The target is a DUF493 domain-containing protein from an uncultured Victivallis species.

Target sequence: MSEEPMKIRGEELKFPVDWEYRIIVDAAREENVRKEVEGCLRSHGISPTIHEGLHSGGGKYRTLKVPVTLLDRGMMDSLSADLAKIEGVKFLL

Starting antibody Fv, numbered sequentially along each chain (H: marks heavy-chain residues, L: light-chain residues, and target residues have no prefix): VH: QVQLQQSGAELVKPGASVKISCKASGYSFERHFWNWVKQRPGKGLEWIGQILLAIDLINYNGKFKGKATLTADKSSSTAYMQFSSLTSEDSAVYFCARSDGLFLFGMAYWGQGTTLTVSS VL: DIQMTQTTSSLSASLGDRVSISCRASQDVHKSVNWYQQKPDGTVKLLIHYASILKSGVPSRFSGSGFGTDYSLTITNLEQEDIATYFCQQDRDDVQTFGAGTKLEIK

Backbone model:
């Protein structure tokens, strides 16, 4: 298993920060992943807003764009970890 | 420290093909976006495309679709860009650049550039 | 594709000055704007990502701001080493685009 840098490189982040997650998902699973993302956002006290991006990888993937206001680093870290665990999420940006 | 080492300058004739390499240090090669950027002499930067090997995702600027082909080899930690059907308009410096993964979208690491000269 | 417009192609200022470089997107890019510095020797360096987040190791006299379609890079206390061309770039879309660049000269 490769050792990945775990820390966010933007040590100079000033909270609160308006952020937009980019969640790359299997196009075939998009609807289910969207529902799981909405549930994840609600569990963090966030009213969900999810925008679709363009198809990528020749249509194999969809990118969900999720604007959030991140209140502190603890919130950022926990929300990012929960989003990354959702089945069908291929990559979280 | 991430370092990107690009292959050397190329002098080619119109109609030829060329393949430029970008060897990366560091780990998790497959989990980063590897971008390619064109810069003609005295001109600005032009994004060609990117590859994310972990999920076989390749995105191209439409201007370069069919012209550039992006590939990568995890075992050698090397990204490649191949051009075909070269013309004088392709004479430029070409950069590879890495966008960091999670939370770091900008192209944080750049290669030294590869000069391509297409001359009849 | 989203167009990024830097209307000022060159800018001349004095050491110690404050300058701002503007960048306008053809549609809302939701702060997905990065700023790069290209030195005269051709080397390129990321300064700012996500409109306002300073890249680690970049001097704090650089700052970025903006929302929607309007973004700017501000440099205070200009130093000789700041002679460069500055590019904005959007990565909101899968297809990324750069502005045309603003060349900064110190008089």
């Amino acid at each position: 298993m490769s050792e990945e840098p775990m820390k966010i490189r933007g040590e100079e982040l000033k909270f609160p920060v308006d952020w937009e997650y980019r969640i790359i998902v299997d196009a075939a699973r998009e609807e289910n992943v969207r529902k799981e993302v909405e549930g994840c956002l609600r569990s963090h006290g966030i009213s969900p807003t999810i925008h679709e991006g363009l198809h990528s990888g020749g249509g194999k993937y969809r990118t969900l764009k999720v604007p959030v206001t991140l209140l502190d680093r603890g919130m950022m870290d926990s929300l990012s970890a929960d989003l990354a665990k959702i089945e069908g999420v291929k990559f979280l940006l | 420290q991430v370092q990107l080492q690009q292959s050397g300058a190329e002098l080619v004739k119109p109609g030829a093909s060329v393949k430029i390499s970008c060897k990366a240090s560091g780990y998790s090669f497959e989990r980063h976006f590897w971008n390619w950027v064109k810069q003609r002499p005295g001109k600005g930067l032009e994004w060609i495309g990117q590859i994310l090997l972990a999920i076989d995702l390749i995105n191209y600027n439409g201007k370069f679709k069919g012209k550039a082909t992006l590939t990568a080899d995890k075992s050698s930690s090397t990204a490649y860009m191949q051009f075909s059907s070269l013309t004088s308009e392709d004479s430029a410096v070409y950069f590879c650049a890495r966008s960091d993964g999670l939370f770091l979208f900008g192209m944080a690491y750049w290669g030294q550039g590869t000069t391509l000269t297409v001359s009849s | 594709d989203i167009q990024m417009t830097q209307t000022t192609s060159s800018l001349s200022a004095s050491l110690g000055d404050r300058v701002s470089i503007s960048c306008r997107a053809s549609q809302d890019v939701h702060k997905s704007v990065n700023w790069y510095q290209q030195k005269p020797d051709g080397t390129v360096k990321l300064l700012i990502h996500y409109a306002s987040i300073l890249k680690s190791g970049v001097p704090s006299r650089f700052s970025g701001s903006g929302f929607g379609t309007d973004y700017s890079l501000t440099i205070t206390n200009l130093e000789q080493e700041d002679i460069a061309t500055y590019f904005c770039q959007q990565d909101r879309d899968d297809v990324q685009t750069f502005g045309a660049g603003t060349k900064l000269e110190i008089k």

All structures here are computed, and the binding outcomes are predicted from them rather than measured.

The first mutant, L:R92F, is predicted to bind on par with the parent sequence, meaning the best design so far, which stays unchanged. In CDR-L3, L:Arg92 forms a salt bridge with Glu20 but also lies near the positive Lys65. Phenylalanine removes both charge interactions while keeping the packing and backbone hydrogen bond to Lys65, so the lost attraction and the relieved repulsion may roughly cancel.

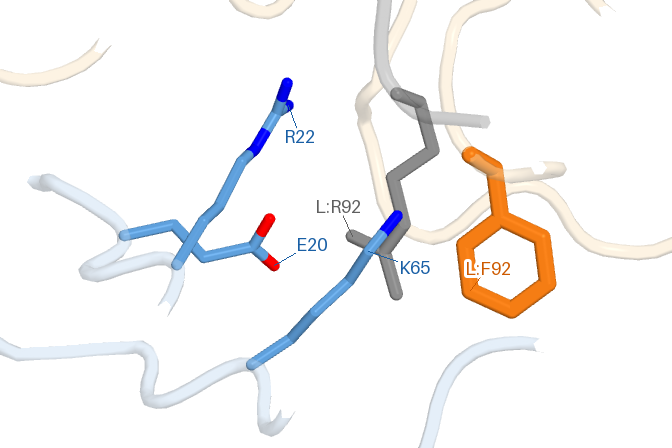
L:R92F beside Glu20, Arg22 and Lys65, with the old side chain gray, the new one orange and target residues blue. The close-ups each come from a single predicted structure, whose polar contacts are dashed; the text goes by what most predictions agree on, which may be fewer bonds.

The L:D91W mutant loses predicted affinity. L:Asp91, also in CDR-L3, holds Arg22 through a salt bridge and a backbone hydrogen bond. Tryptophan keeps the backbone bond and lies against the arginine, but cannot pair with its charge. The pose shifts, suggesting that the large ring is hard to accommodate.

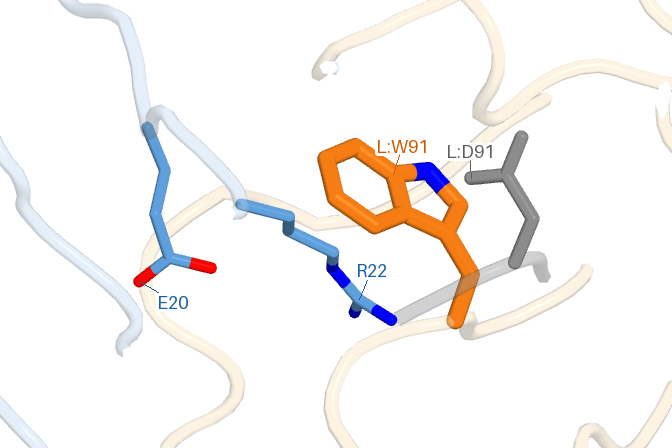
L:D91W with Glu20 and Arg22.

The computed affinity of H:I55Y trails that of the parent sequence. In CDR-H2, H:Ile55 nestles against Ile24, Tyr61 and Lys90, and its backbone hydrogen-bonds to Tyr61. The mutant cannot be placed reliably on the target, so a poor fit of the larger ring is only a conjecture.

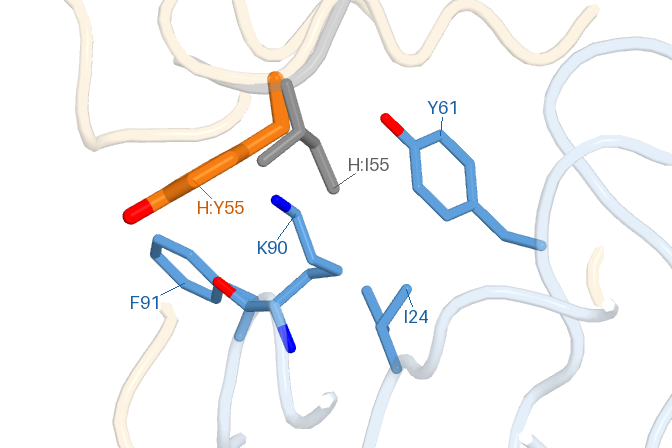
H:I55Y overlaid on the parent pose, with Ile24, Tyr61, Lys90 and Phe91.

Together, L:S56N and L:D91W decrease the modelled affinity. Serine and asparagine at L:56, in CDR-L2, both merely graze Glu11. Tryptophan again removes the salt bridge to Arg22, and the positive L:Arg92 now lies near that arginine. Since L:D91W is unfavorable alone, it is the likelier cause.

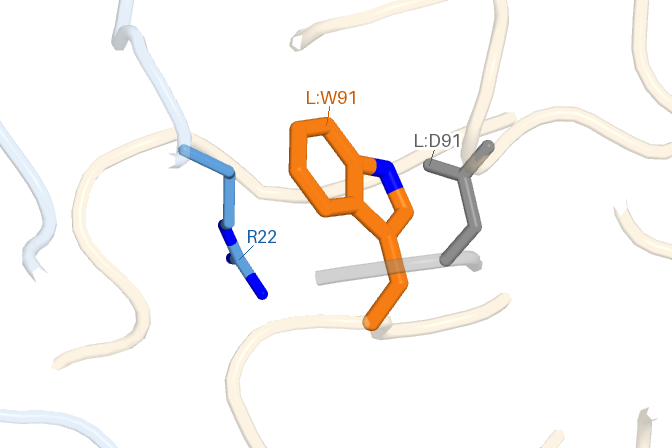
L:D91W with Arg22.

H:S28G is predicted to be an affinity-neutral replacement. H:Ser28, in CDR-H1, only brushes Glu4, and glycine makes no lasting contact, so there seems to be little to lose. Serine stays.

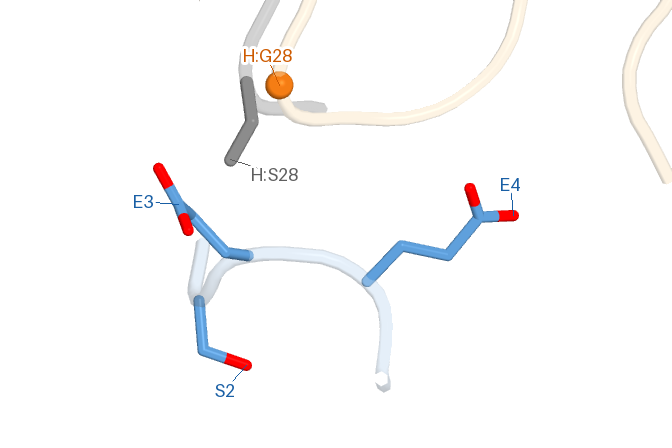
H:S28G with Ser2, Glu3 and Glu4.

The mutant combining H:L102K and L:Y50K is expected to bind about as well as the parent sequence. H:102, in CDR-H3, touches the target only lightly with either side chain. In CDR-L2, L:Tyr50 rests on Asp18 and Trp19 and hydrogen-bonds to the backbone of Asp18 and Glu20; lysine keeps only the Trp19 contact and brings a positive charge near Arg22. A new hydrogen bond from L:Asp94 to Ser56 may partly compensate. Neither replacement is kept.

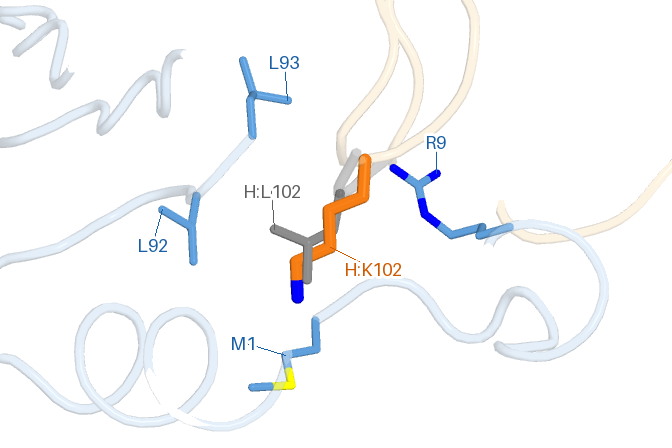
H:L102K with Arg9, Leu92 and Leu93.

The H:L102P mutant keeps its predicted affinity. Leucine skims Leu92 and Leu93, whereas proline settles against Leu93. The closer contact brings no evident advantage, and leucine remains.

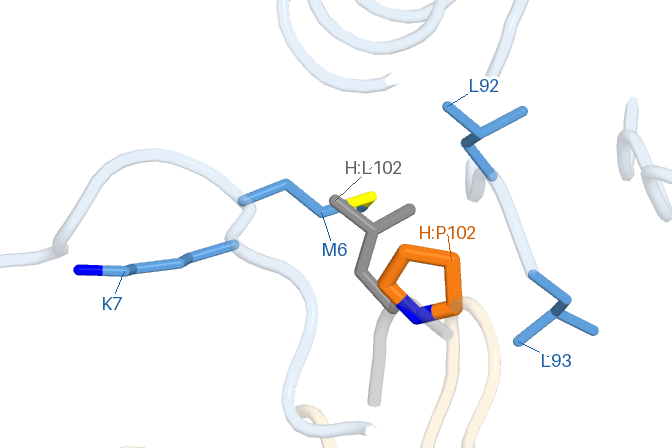
H:L102P with Met6, Lys7, Leu92 and Leu93.

The predicted affinity conferred by L:S32A exceeds that of the parent sequence. In CDR-L1, L:Ser32 hydrogen-bonds to Arg22, which alanine scarcely reaches, so the contacts do not explain the gain. One possibility is that the bond fails to repay the cost of stripping water from the hydroxyl. The replacement is carried forward.

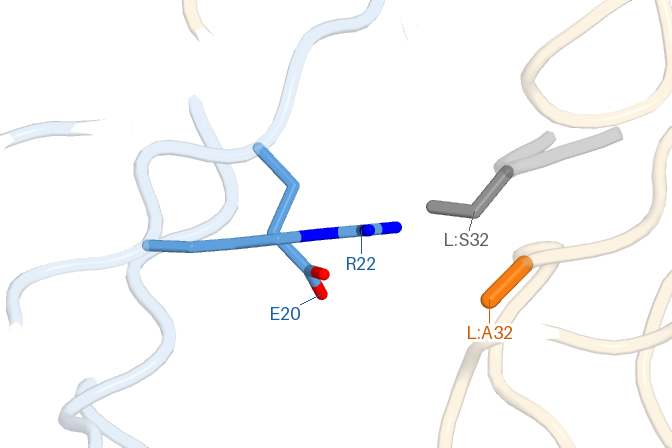
L:S32A with Glu20 and Arg22.

Made together, H:F103G and L:R92W increase the computed affinity, and both enter the parent sequence. Glycine gives up the packing of H:Phe103 against Ile8 and Met76, while its CDR-H3 neighbor H:Leu104 takes over from H:Phe105 against Trp19. Tryptophan at L:92 sheds both the Glu20 salt bridge and the repulsion with Lys65, keeps the other Lys65 contacts and reaches His51. Nearby, L:Asp94 now meets Leu54. The contributions of the two replacements cannot be separated.

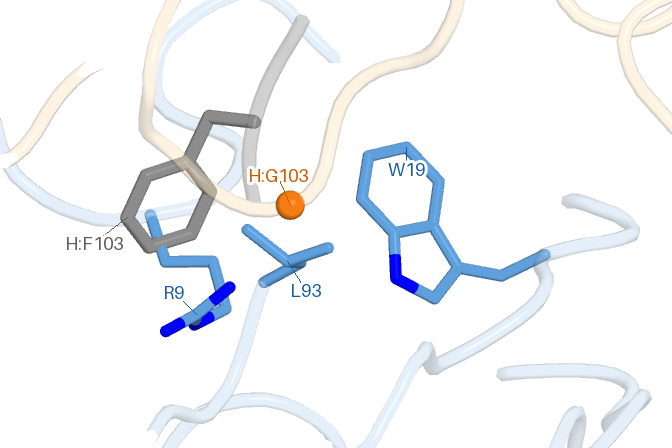
H:F103G with Arg9, Trp19 and Leu93, the parent binder overlaid on the mutant pose.

H:N59Y is modelled as an affinity-reducing replacement. H:Asn59, in CDR-H2, sits against Ser56 in a target loop, whereas tyrosine makes only a glancing contact with Thr63. H:Tyr27 also leaves Glu3. The compact amide probably suits this loop better, and it is retained.

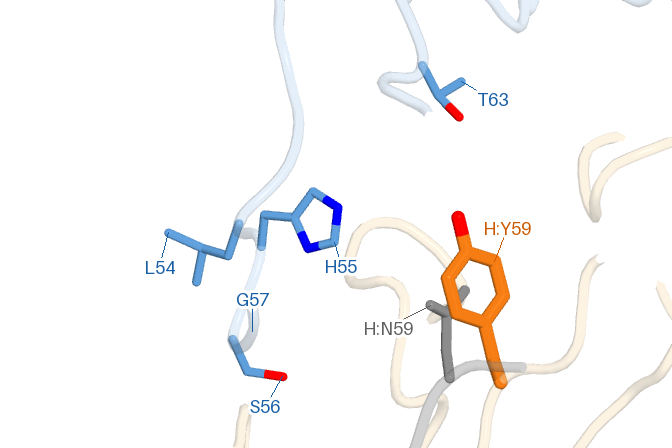
H:N59Y with Leu54, His55, Ser56, Gly57 and Thr63.

The L:W92Y mutant is predicted to be a poorer binder than the parent sequence. Tyrosine preserves the Lys65 contacts and adds a hydrogen bond to the Glu52 backbone, but no longer rests on His51. The pose shifts, and L:Asp94 parts from Leu54. An indole broad enough to span His51 and Lys65 appears to be worth more than the added bond.

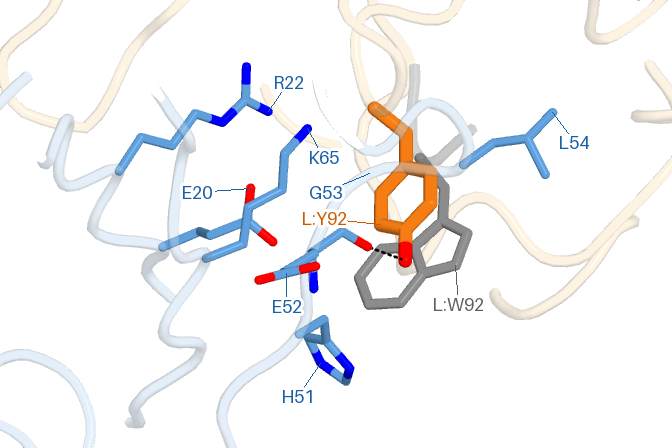
L:W92Y with His51, Glu52, Leu54 and Lys65.

The mutant carrying L:H30T and L:A32W loses a great deal of predicted affinity. Both CDR-L1 positions make only faint contacts in the parent sequence. Both new residues hydrogen-bond to Glu20, and tryptophan also presses against Trp19, Glu20 and Arg22. However, L:Tyr50 loses its packing with Asp18, and L:Ile53 with Val17. The added bulk may lift CDR-L2 from this strand, although neither replacement is tested alone.

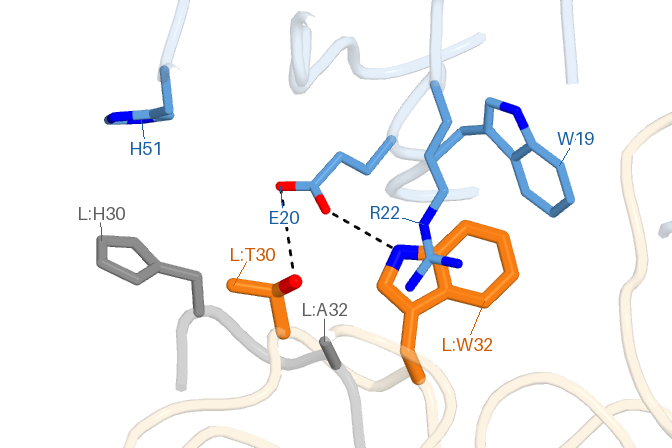
L:H30T and L:A32W with Trp19, Glu20, Arg22 and His51.

With L:I53A and L:W92Y, the expected affinity falls far below that of the parent sequence. L:Ile53 covers Val17 and Trp19, while the shorter alanine has no stable contact. Tyrosine again forfeits His51, and the pose moves. The loss is greater than with L:W92Y alone, suggesting that the hydrophobic contact at L:53 matters too.

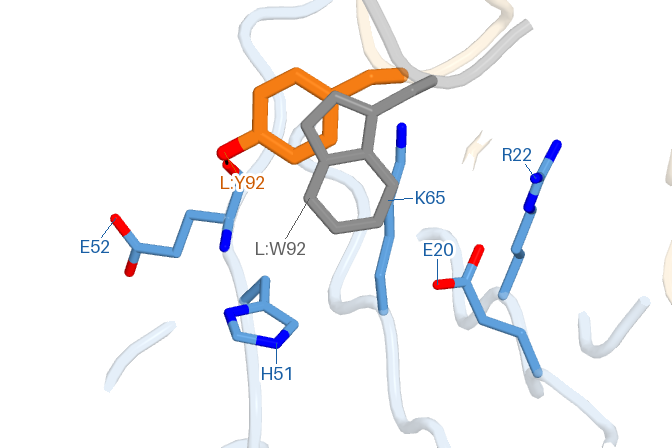
L:W92Y with Glu20, Arg22, His51, Glu52 and Lys65.

H:S28P does not appreciably alter the computed affinity. Serine's faint contact with Glu3 disappears, and proline supplies nothing steady in its place. As with glycine, the position appears tolerant, and the parent sequence stands.

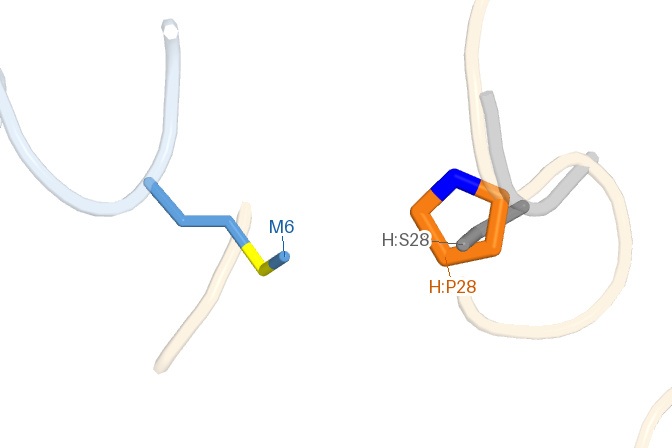
H:S28P with Met6.

H:F105H is predicted to be an affinity-enhancing replacement and is carried forward. In CDR-H3, H:Phe105 lies against Glu20 and Arg22. Histidine keeps a ring against Arg22, contacts Leu93 and hydrogen-bonds to the Glu20 backbone. A ring with polar nitrogens can both pack and bond to the strand, which plausibly outweighs the contacts lost between H:Phe33 and Ile24 and between H:Tyr27 and Glu3.

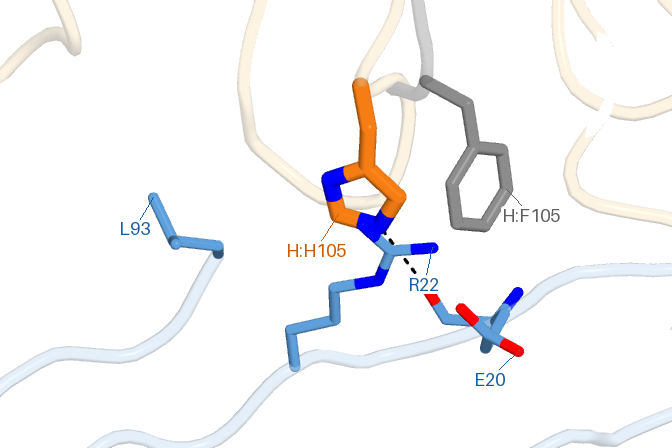
H:F105H with Glu20, Arg22 and Leu93.

The L:D91P mutant is expected to be a far poorer binder than the parent sequence. No trustworthy pose emerges, so any explanation rests on chemistry. Proline cannot reproduce the aspartate's salt bridge with Arg22, and its constrained ring may distort the backbone that also bonds to that residue.

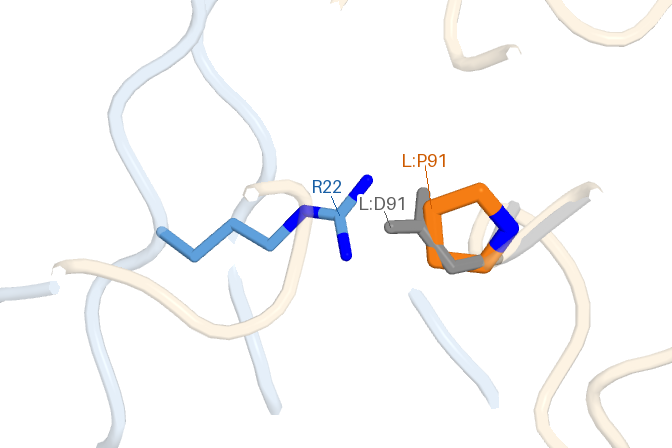
L:D91P overlaid on the parent pose, with Arg22.

The L:D91H mutant retains its modelled affinity. Histidine keeps the backbone bond to Arg22 and exchanges the salt bridge for a side-chain hydrogen bond. Elsewhere, H:Leu102 moves from Lys7 to Trp19, Tyr21 and Leu92, and L:Ile53 leaves Trp19. A negative charge at L:91 thus seems dispensable if a polar side chain still engages Arg22. Aspartate stays.

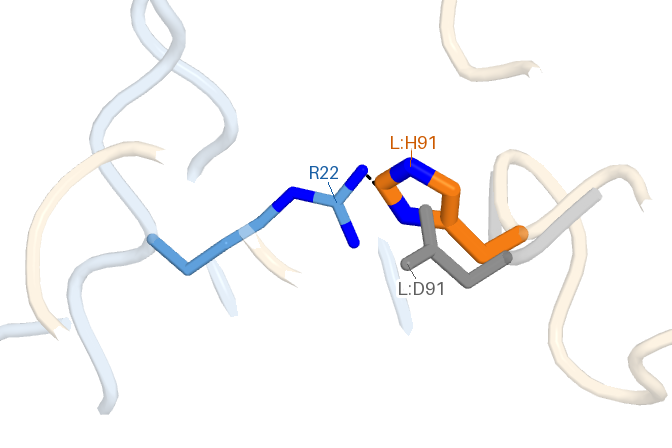
L:D91H with Arg22.

The predicted affinity conferred by H:F33V with H:I55Y trails that of the parent sequence by a wide margin. In CDR-H1, valine loses the hold of H:Phe33 on Leu93. Tyrosine at H:55 keeps the packing with Ile24, Tyr61 and Phe91, and bonds to the Lys90 backbone, but the backbone bond to Tyr61 is gone. H:Leu52 also leaves Phe91, and H:Leu57 leaves Tyr61. Either replacement could contribute, though H:I55Y is also unfavorable alone in the starting design.

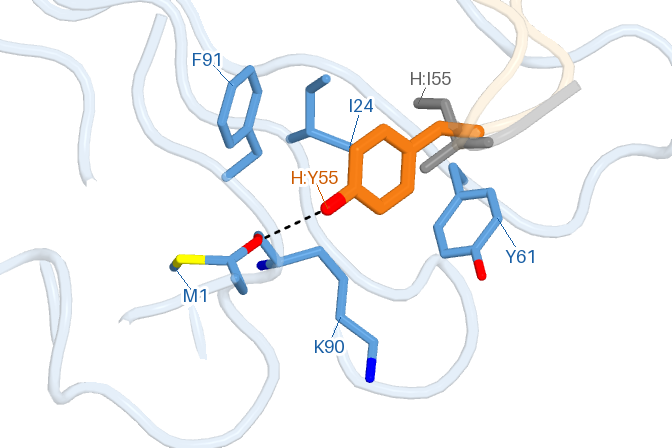
H:I55Y with Ile24, Tyr61, Lys90 and Phe91, the parent binder overlaid on the mutant pose.

The best design overall carries L:S32A, L:R92W, H:F103G and H:F105H. Its interface is modelled with confidence, and it is predicted to bind far better than the starting antibody.

Final sequence: VH: QVQLQQSGAELVKPGASVKISCKASGYSFERHFWNWVKQRPGKGLEWIGQILLAIDLINYNGKFKGKATLTADKSSSTAYMQFSSLTSEDSAVYFCARSDGLGLHGMAYWGQGTTLTVSS VL: DIQMTQTTSSLSASLGDRVSISCRASQDVHKAVNWYQQKPDGTVKLLIHYASILKSGVPSRFSGSGFGTDYSLTITNLEQEDIATYFCQQDWDDVQTFGAGTKLEIK

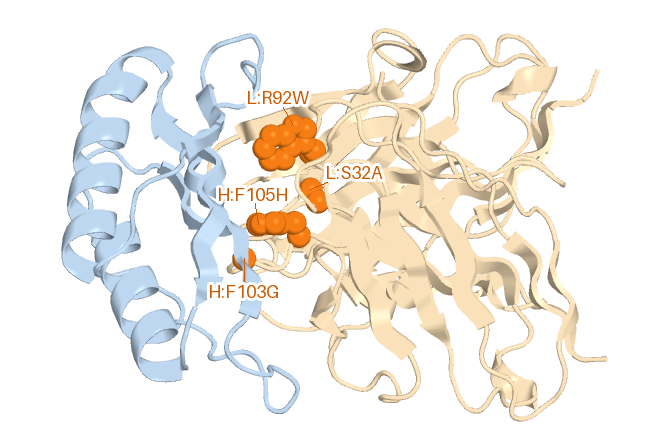
The final complex, with the target pale blue, the binder pale orange and the side chains that differ from the start as orange spheres.

The predictions favor a binder that follows the target strand from Val17 to Arg22 without crowding it. Around Glu20 and Arg22, they favor histidine at H:105, a hydrogen-bonding aspartate or histidine at L:91, and a small alanine at L:32. Along the same strand, L:Ile53 supplies hydrophobic cover for Val17 and Trp19, L:Tyr50 and H:Leu104 also meet Trp19, and L:Lys31 pairs with Asp18. A broad ring is preferred at L:92, where tryptophan spans His51 and Lys65, in a design that also has glycine at H:103. The hydrophobic surface of Ile24, Tyr61, Phe91 and Leu93 is met by the aliphatic H:Leu52, H:Ile55 and H:Leu57 and the aromatic H:Phe33, while H:28 and H:102 tolerate the replacements tried.

The predictions disfavor tryptophan or proline at L:91 and tyrosine at H:55, H:59 or in place of L:Trp92. On the weaker evidence of paired replacements, they also argue against bulk at L:32 and against shortening L:Ile53 or H:Phe33.